Designing a minibinder against V-type ATP synthase subunit E

The target was subunit E of a V-type ATP synthase from an unclassified member of the Methanoregulaceae, or possibly one domain of it.

Target sequence: MPESFHRDAITRLLTEAKQQIPGGIVRVNQRDKALLERILAEKPEFKAFSTGKDAEIDGGVIVESMDGTLQLDYSYRTFLDMIWESGLKDASDLLFG

Starting binder, 71 residues: QELSEEEVIEIVKAVLATFDEKDGANYAEEFDVEEKAAELVENGEGDLDFILFLLLLDALLFIQRQRRRRQ

Folding the sequences together gives this model.
């Protein structure tokens, strides 16, 4: 999987998360840490975000507010679960099969 | 696993339609799957598996945003 695709996915998640949490802590798995740091350094719209501890997720991001009262789970597992709950198991198999 | 652009569009529409039914909404019409798929293809994403992933991600984020506004 190309790095540009991976970066695009994380950027989309952060853009959406910012609508609810304008600044705070972003957590990813260990594999994605360097990519996240590059995204945050390169994109000034995310200047209020910083990295935190590694998250136990297979991909995507966890975004937490500065005071810790709000958390957004934008892990890829969360989106897979949405598709599974929709009853479209075949779509989930195609996406992650 | 090889997909056509038409298959990608139909999968995303099917997902949106299930949420339209669950929520009593019109996500499939408002999201305009064909337009968004064409934009991803034009931008040179290349592999349709990756395009499907990004398009589904955008659709699900759209649904979550609409659900927040309804609350």
């Amino acid at each position: 999987m190309p790095e540009s695709f991976h970066r695009d996915a994380i950027t989309r998640l952060l853009t959406e998360a910012k609508q609810q949490i304008p600044g705070g802590i972003v957590r990813v798995n260990q594999r994605d840490k360097a990519l996240l740091e590059r995204i945050l350094a390169e994109k000034p719209e995310f200047k209020a975000f910083s990295t935190g501890k590694d998250a136990e997720i297979d991909g995507g991001v966890i975004v937490e507010s500065m005071d810790g009262t709000l958390q957004l789970d934008y892990s890829y597992r969360t989106f897979l679960d949405m598709i599974w709950e929709s009853g479209l198991k075949d779509a989930s198999d195609l996406l992650f099969g | 696993q090889e997909l056509s652009e038409e298959e990608v569009i139909e999968i995303v529409k099917a997902v949106l339609a299930t949420f339209d039914e669950k929520d009593g909404a019109n996500y499939a019409e408002e999201f305009d799957v064909e337009e968004k798929a064409a934009e991803l293809v034009e931008n040179g994403e290349g592999d349709l598996d990756f395009i499907l992933f990004l398009l589904l991600l955008d659709a699900l984020l759209f649904i979550q945003r609409q659900r927040r506004r309804r609350q």

The site was mostly helical, combining nonpolar target residues such as F5, L13, F79, M82 and L95 with charged ones such as R12 and E16. The binder met it through its first and third helices. All structures and outcomes here were computed, not measured. Each variant was built on the best design so far, the reference, and compared with it.

What A14L and L60N did, basically, was cut predicted binding sharply. Binder A14 had only grazed target L88, whereas L60 had rested on target F79, M82 and I83. No reliable pose emerged, but a polar amide would plausibly suit that oily patch poorly.

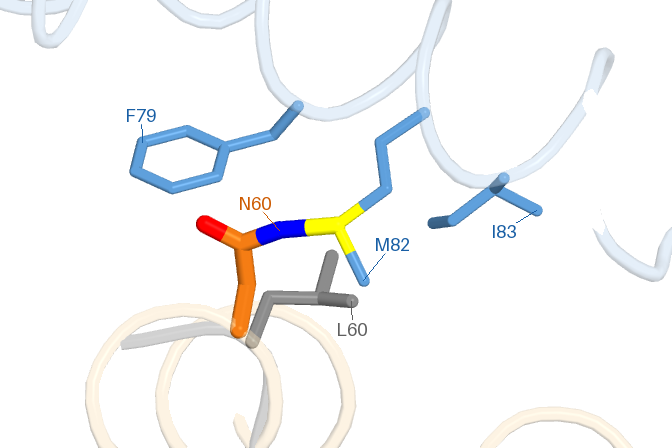
L60N near target F79, M82 and I83, with the old side chain gray, the new one orange and target residues blue. Here and below, any dashes link polar atoms that lie close in one sampled model; only those that persist from model to model count as bonds in the text.

Against the reference, E45D with L61I likely lost heavily on binding. Binder D45 no longer sat near the like charge of target D8. However, I61 kept only target L13 and E16, giving up Y74 and F79. Isoleucine branches closer to the backbone than leucine, which may have limited its reach.

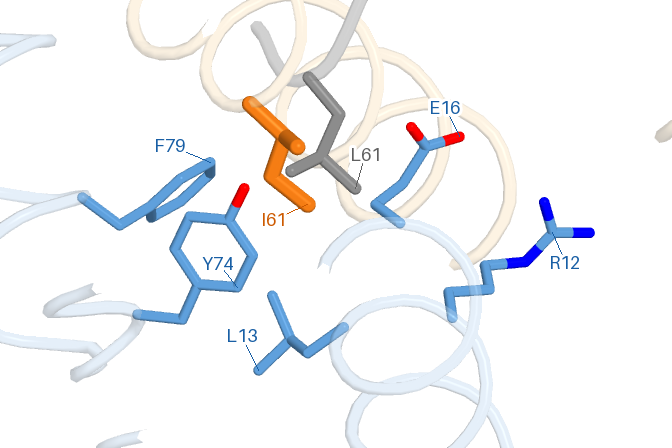
L61I near target L13, E16, Y74 and F79.

The predicted effect of L40I and Q64P on binding was a reduction. Binder position 40 skimmed target R12 either way, while position 64 lost its contact with M82. Proline also disrupts helices, making it the likelier cause.

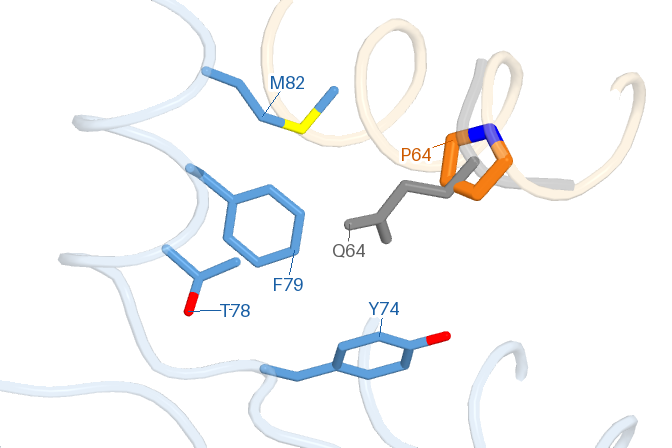
Q64P near target Y74, F79 and M82.

With F19Y and Q64M, modelled binding was stronger than the reference's. Like phenylalanine, binder Y19 lay against target M82, but it traded contact with S86 for hydrogen bonds to the M82 backbone and E85. The flexible, nonpolar M64 extended beyond target M82 to Y74 and F79. Either could have helped, and both entered the reference.

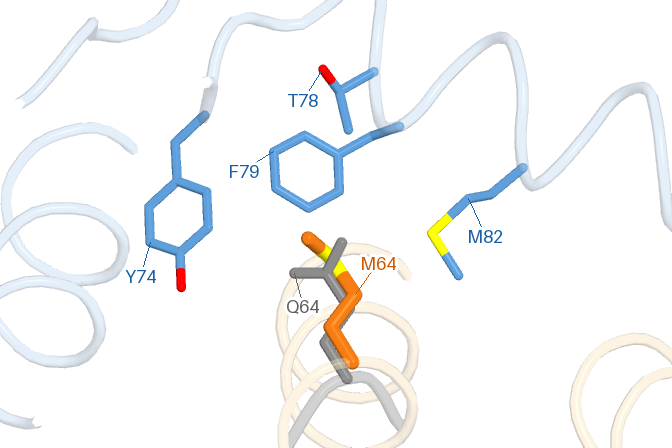
Q64M near target Y74, F79 and M82.

D58W and R65N greatly reduced predicted binding. Binder D58 and R65 had formed salt bridges with target R12 and E16, respectively. W58 instead leaned on both and hydrogen-bonded to E16, while N65 hydrogen-bonded to target Q20. These neutral contacts apparently could not replace two charge pairs.

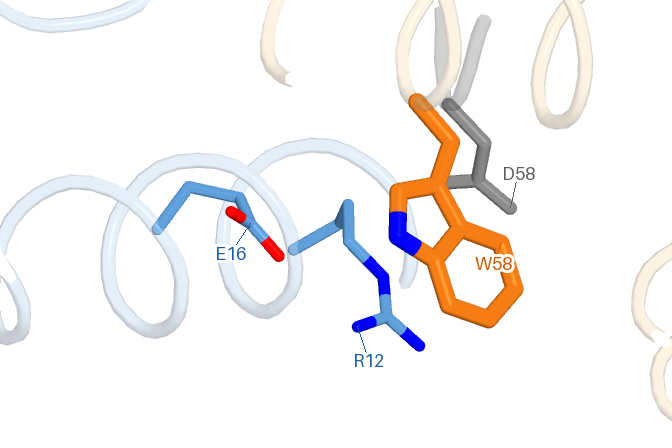
D58W near target R12 and E16.

K22Q with L60F likely lost to the reference on binding, by a wide margin. Binder position 22 remained marginal to target E85. F60 kept target F79 and M82 but lost I83, and binder L61 and M64 came off F79. The bulky ring seemed to disturb its neighbors' fit.

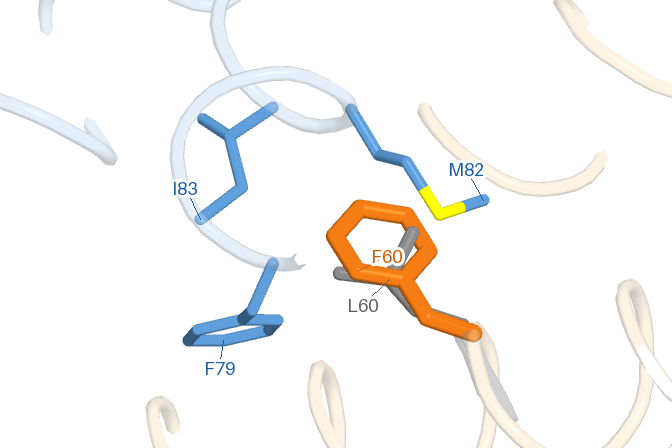
L60F near target F79, M82 and I83.

For Y19F and R68L, the computed effect was a drop in binding. Without the hydroxyl, binder F19 lay on target M82 and S86 but made neither hydrogen bond. L68 hardly reached target Q20, where arginine had rested. Either loss could have mattered.

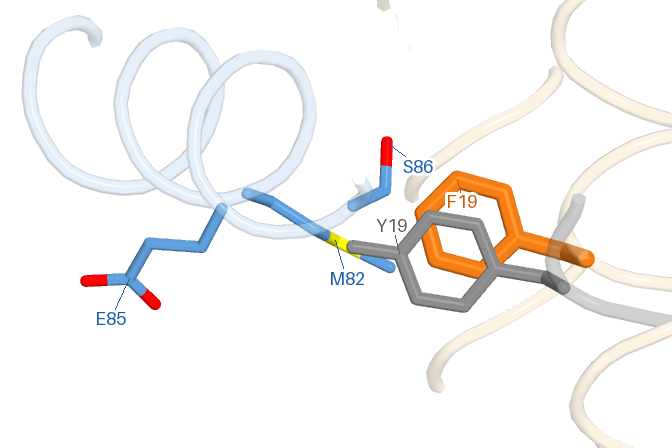
Y19F near target M82, E85 and S86.

The variant carrying R65A and R68Q was predicted to bind far more weakly than the reference. Alanine removed the binder's salt bridge to target E16, although Q68 gained a hydrogen bond to target Q20. Removing both positive charges near E16 may have been the cost.

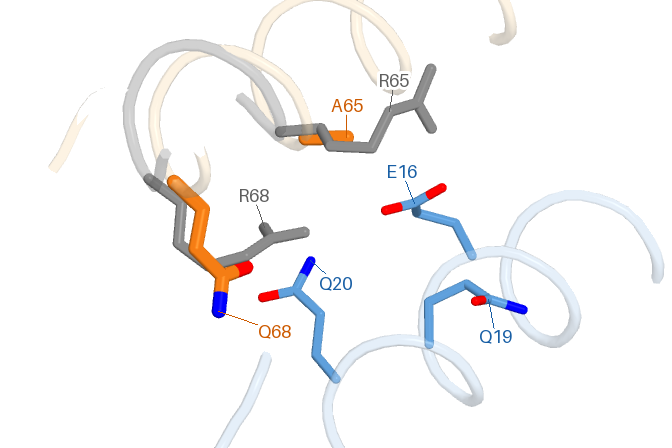
R68Q and R65A near target E16, Q19 and Q20.

What K22R, E45G, F50S and L54E did together was lower predicted binding steeply. Binder R22 gained a salt bridge and a backbone hydrogen bond with target E85, and position 45 still made no lasting contact. But S50 abandoned target M1, P2 and F5, and E54 exchanged packing on F5, D8, A9 and R12 for a salt bridge to R12. New charge pairs seemingly did not repay the lost nonpolar cover.

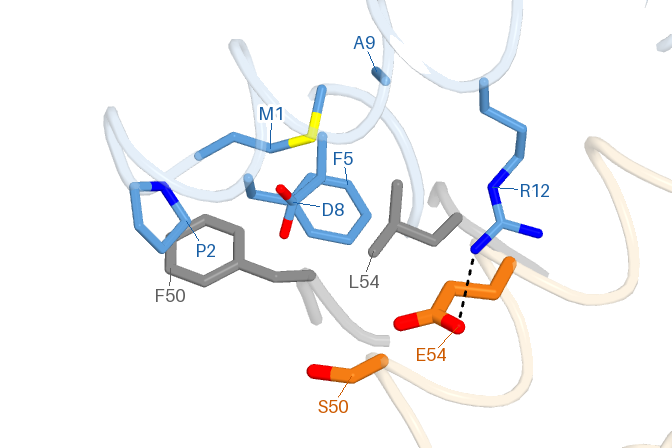
L54E and F50S near target M1, P2, F5, D8, A9 and R12.

Against the reference, L57G with L60E likely lost badly on binding. Binder L57 had covered target A9, R12, L13 and F79, next to L60's nonpolar patch. No dependable pose was found, though glycine would presumably leave a cavity and glutamate bury a charge.

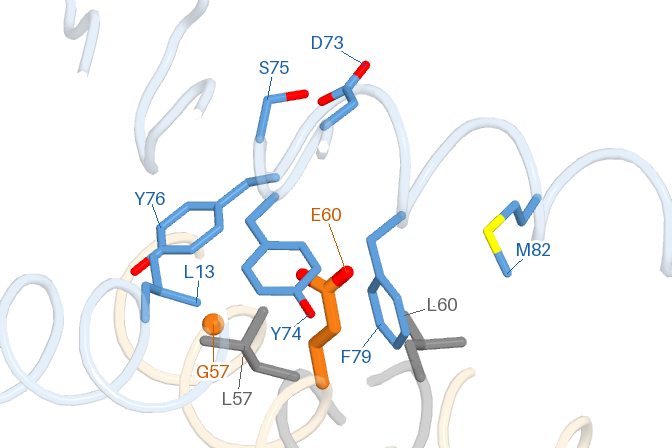
L60E and L57G near target L13, Y76, F79 and M82.

The modelled effect of F50I and L61M was weaker binding. Binder M61 kept all of leucine's partners and added target R12. I50 held only target F5, losing M1 and P2, and binder L54 slipped off F5, D8 and A9. That pointed toward the missing ring, without proving it.

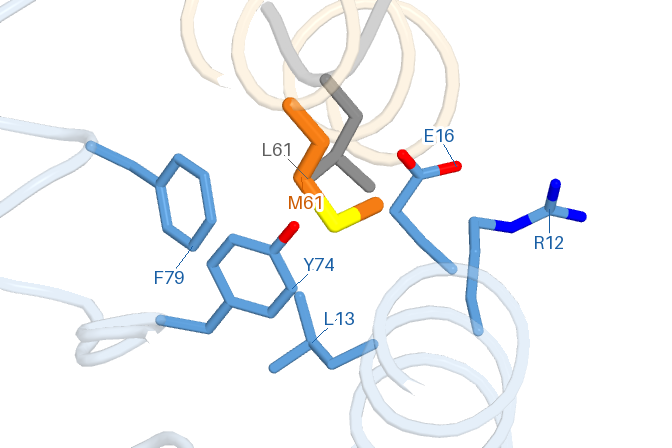
L61M near target R12, L13, E16, Y74 and F79.

With F50D and L54E, expected binding fell below the reference's. Binder D50 scarcely met target F5, and E54 again paired with R12 while leaving F5, D8 and A9. Carboxylates appeared to be poor cover for the target's aromatic F5.

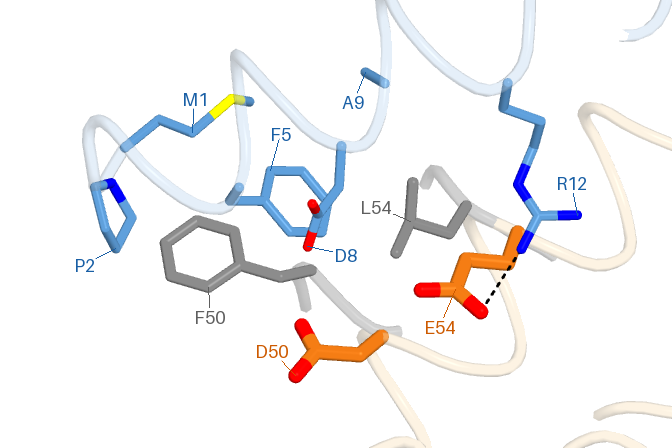
L54E and F50D near target F5, D8, A9 and R12.

L57N and I63S weakened predicted binding drastically. Binder L57 had faced target L13 and F79, among others, and I63 had touched M82. Both nonpolar side chains became polar, and without a trustworthy pose their effects could not be traced.

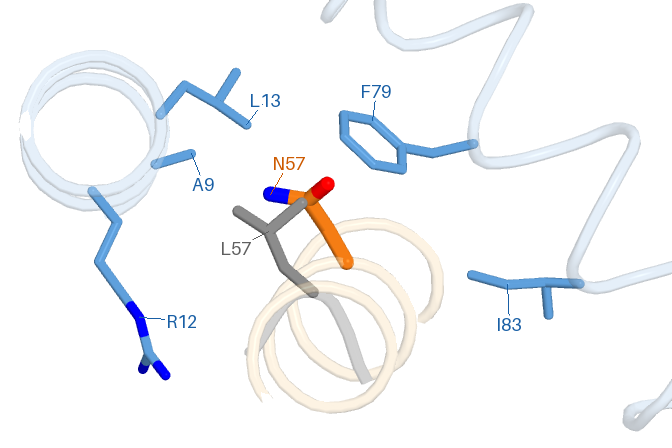
L57N near target A9, R12, L13 and F79.

Y19L with L40K likely trailed the reference on binding by a long way. Binder L19 lay against target E85 and S86 but lost M82 and both hydrogen bonds. K40 brought a positive charge close to target R12, so repulsion may have added to the loss.

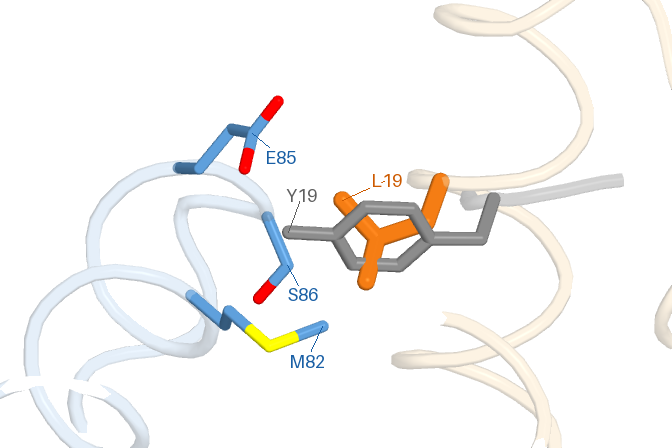
Y19L near target M82, E85 and S86.

The predicted effect of L54W and R65Y on binding was roughly neutral, and the reference stayed. Binder W54 covered the same target residues as leucine, F5, D8, A9 and R12. Y65 gave up the salt bridge to target E16 and settled against Q20. That bridge thus seemed dispensable, at least in this pairing.

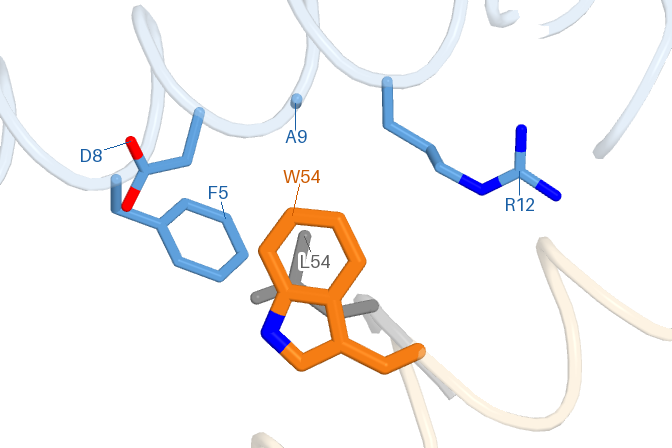
L54W near target F5, D8, A9 and R12.

The variant with T18S and L57I was computed to bind more strongly than the reference. Binder S18 preserved threonine's packing and backbone hydrogen bond with target S86. I57 stayed nonpolar but retained only target F79, dropping A9, R12 and L13. The contacts did not explain the gain. Both mutations were carried forward.

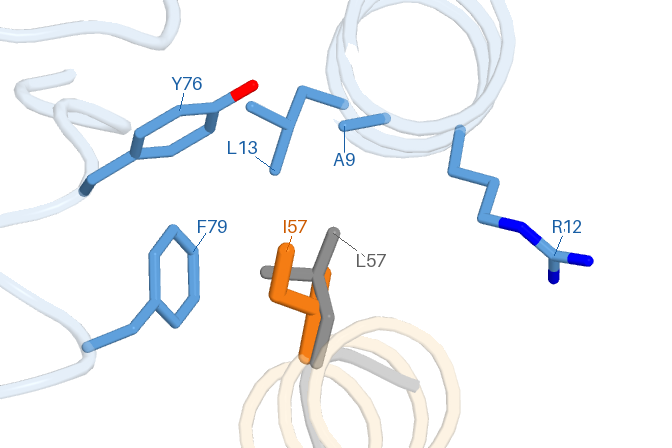
L57I near target A9, R12, L13 and F79.

What I11E, E45R, F53L and I63V did was boost predicted binding. Binder E11 left target L94 and just brushed L88, R45 found no stable partner, and position 63 remained marginal to M82. Binder F53 had touched target F5, Y76 and L80, whereas L53 reached M1, F5, L94 and L95. Leucine may have fitted better between the target's two ends, but it was not tested alone. All four were kept.

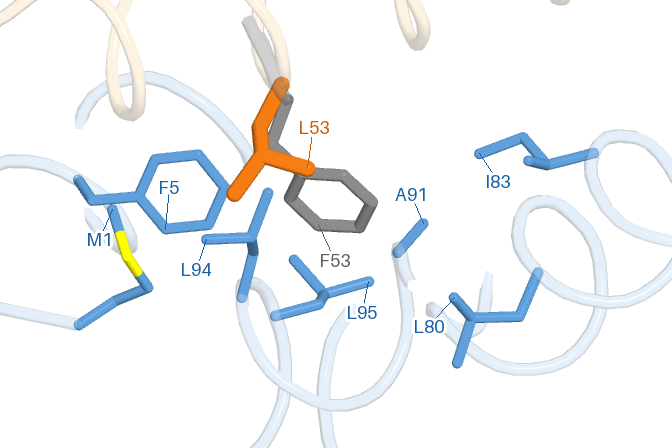
F53L near target M1, F5, L80, L94 and L95.

That variant was the best overall, with a confidently modelled interface and predicted binding far above the start's. It carried I11E, T18S, F19Y, E45R, F53L, L57I, I63V and Q64M.

Final binder: QELSEEEVIEEVKAVLASYDEKDGANYAEEFDVEEKAAELVENGRGDLDFILLLLLIDALLFVMRQRRRRQ

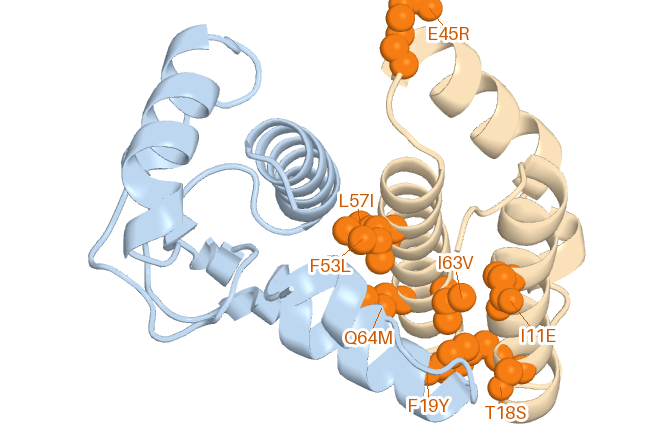
The whole final complex, target pale blue and binder pale orange, with side chains that differ from the start as orange spheres.

For this target, the predictions favored a nonpolar face along the binder's third helix, bearing in mind that mutations were never tried singly. That meant F50, L53 and a large nonpolar residue at 54 around target F5, then I57, L60, L61 and M64 around F79 and its neighbors. At the margins, they favored binder Y19 and S18 hydrogen-bonding to the backbones of target M82 and S86, D58 opposite R12, and some positive charge at 65 or 68 near E16. They disfavored variants with polar or charged residues at 50, 54, 57 or 60, glycine at 57, phenylalanine at 60, isoleucine at 50 or 61, proline at 64, or lysine at 40 beside target R12.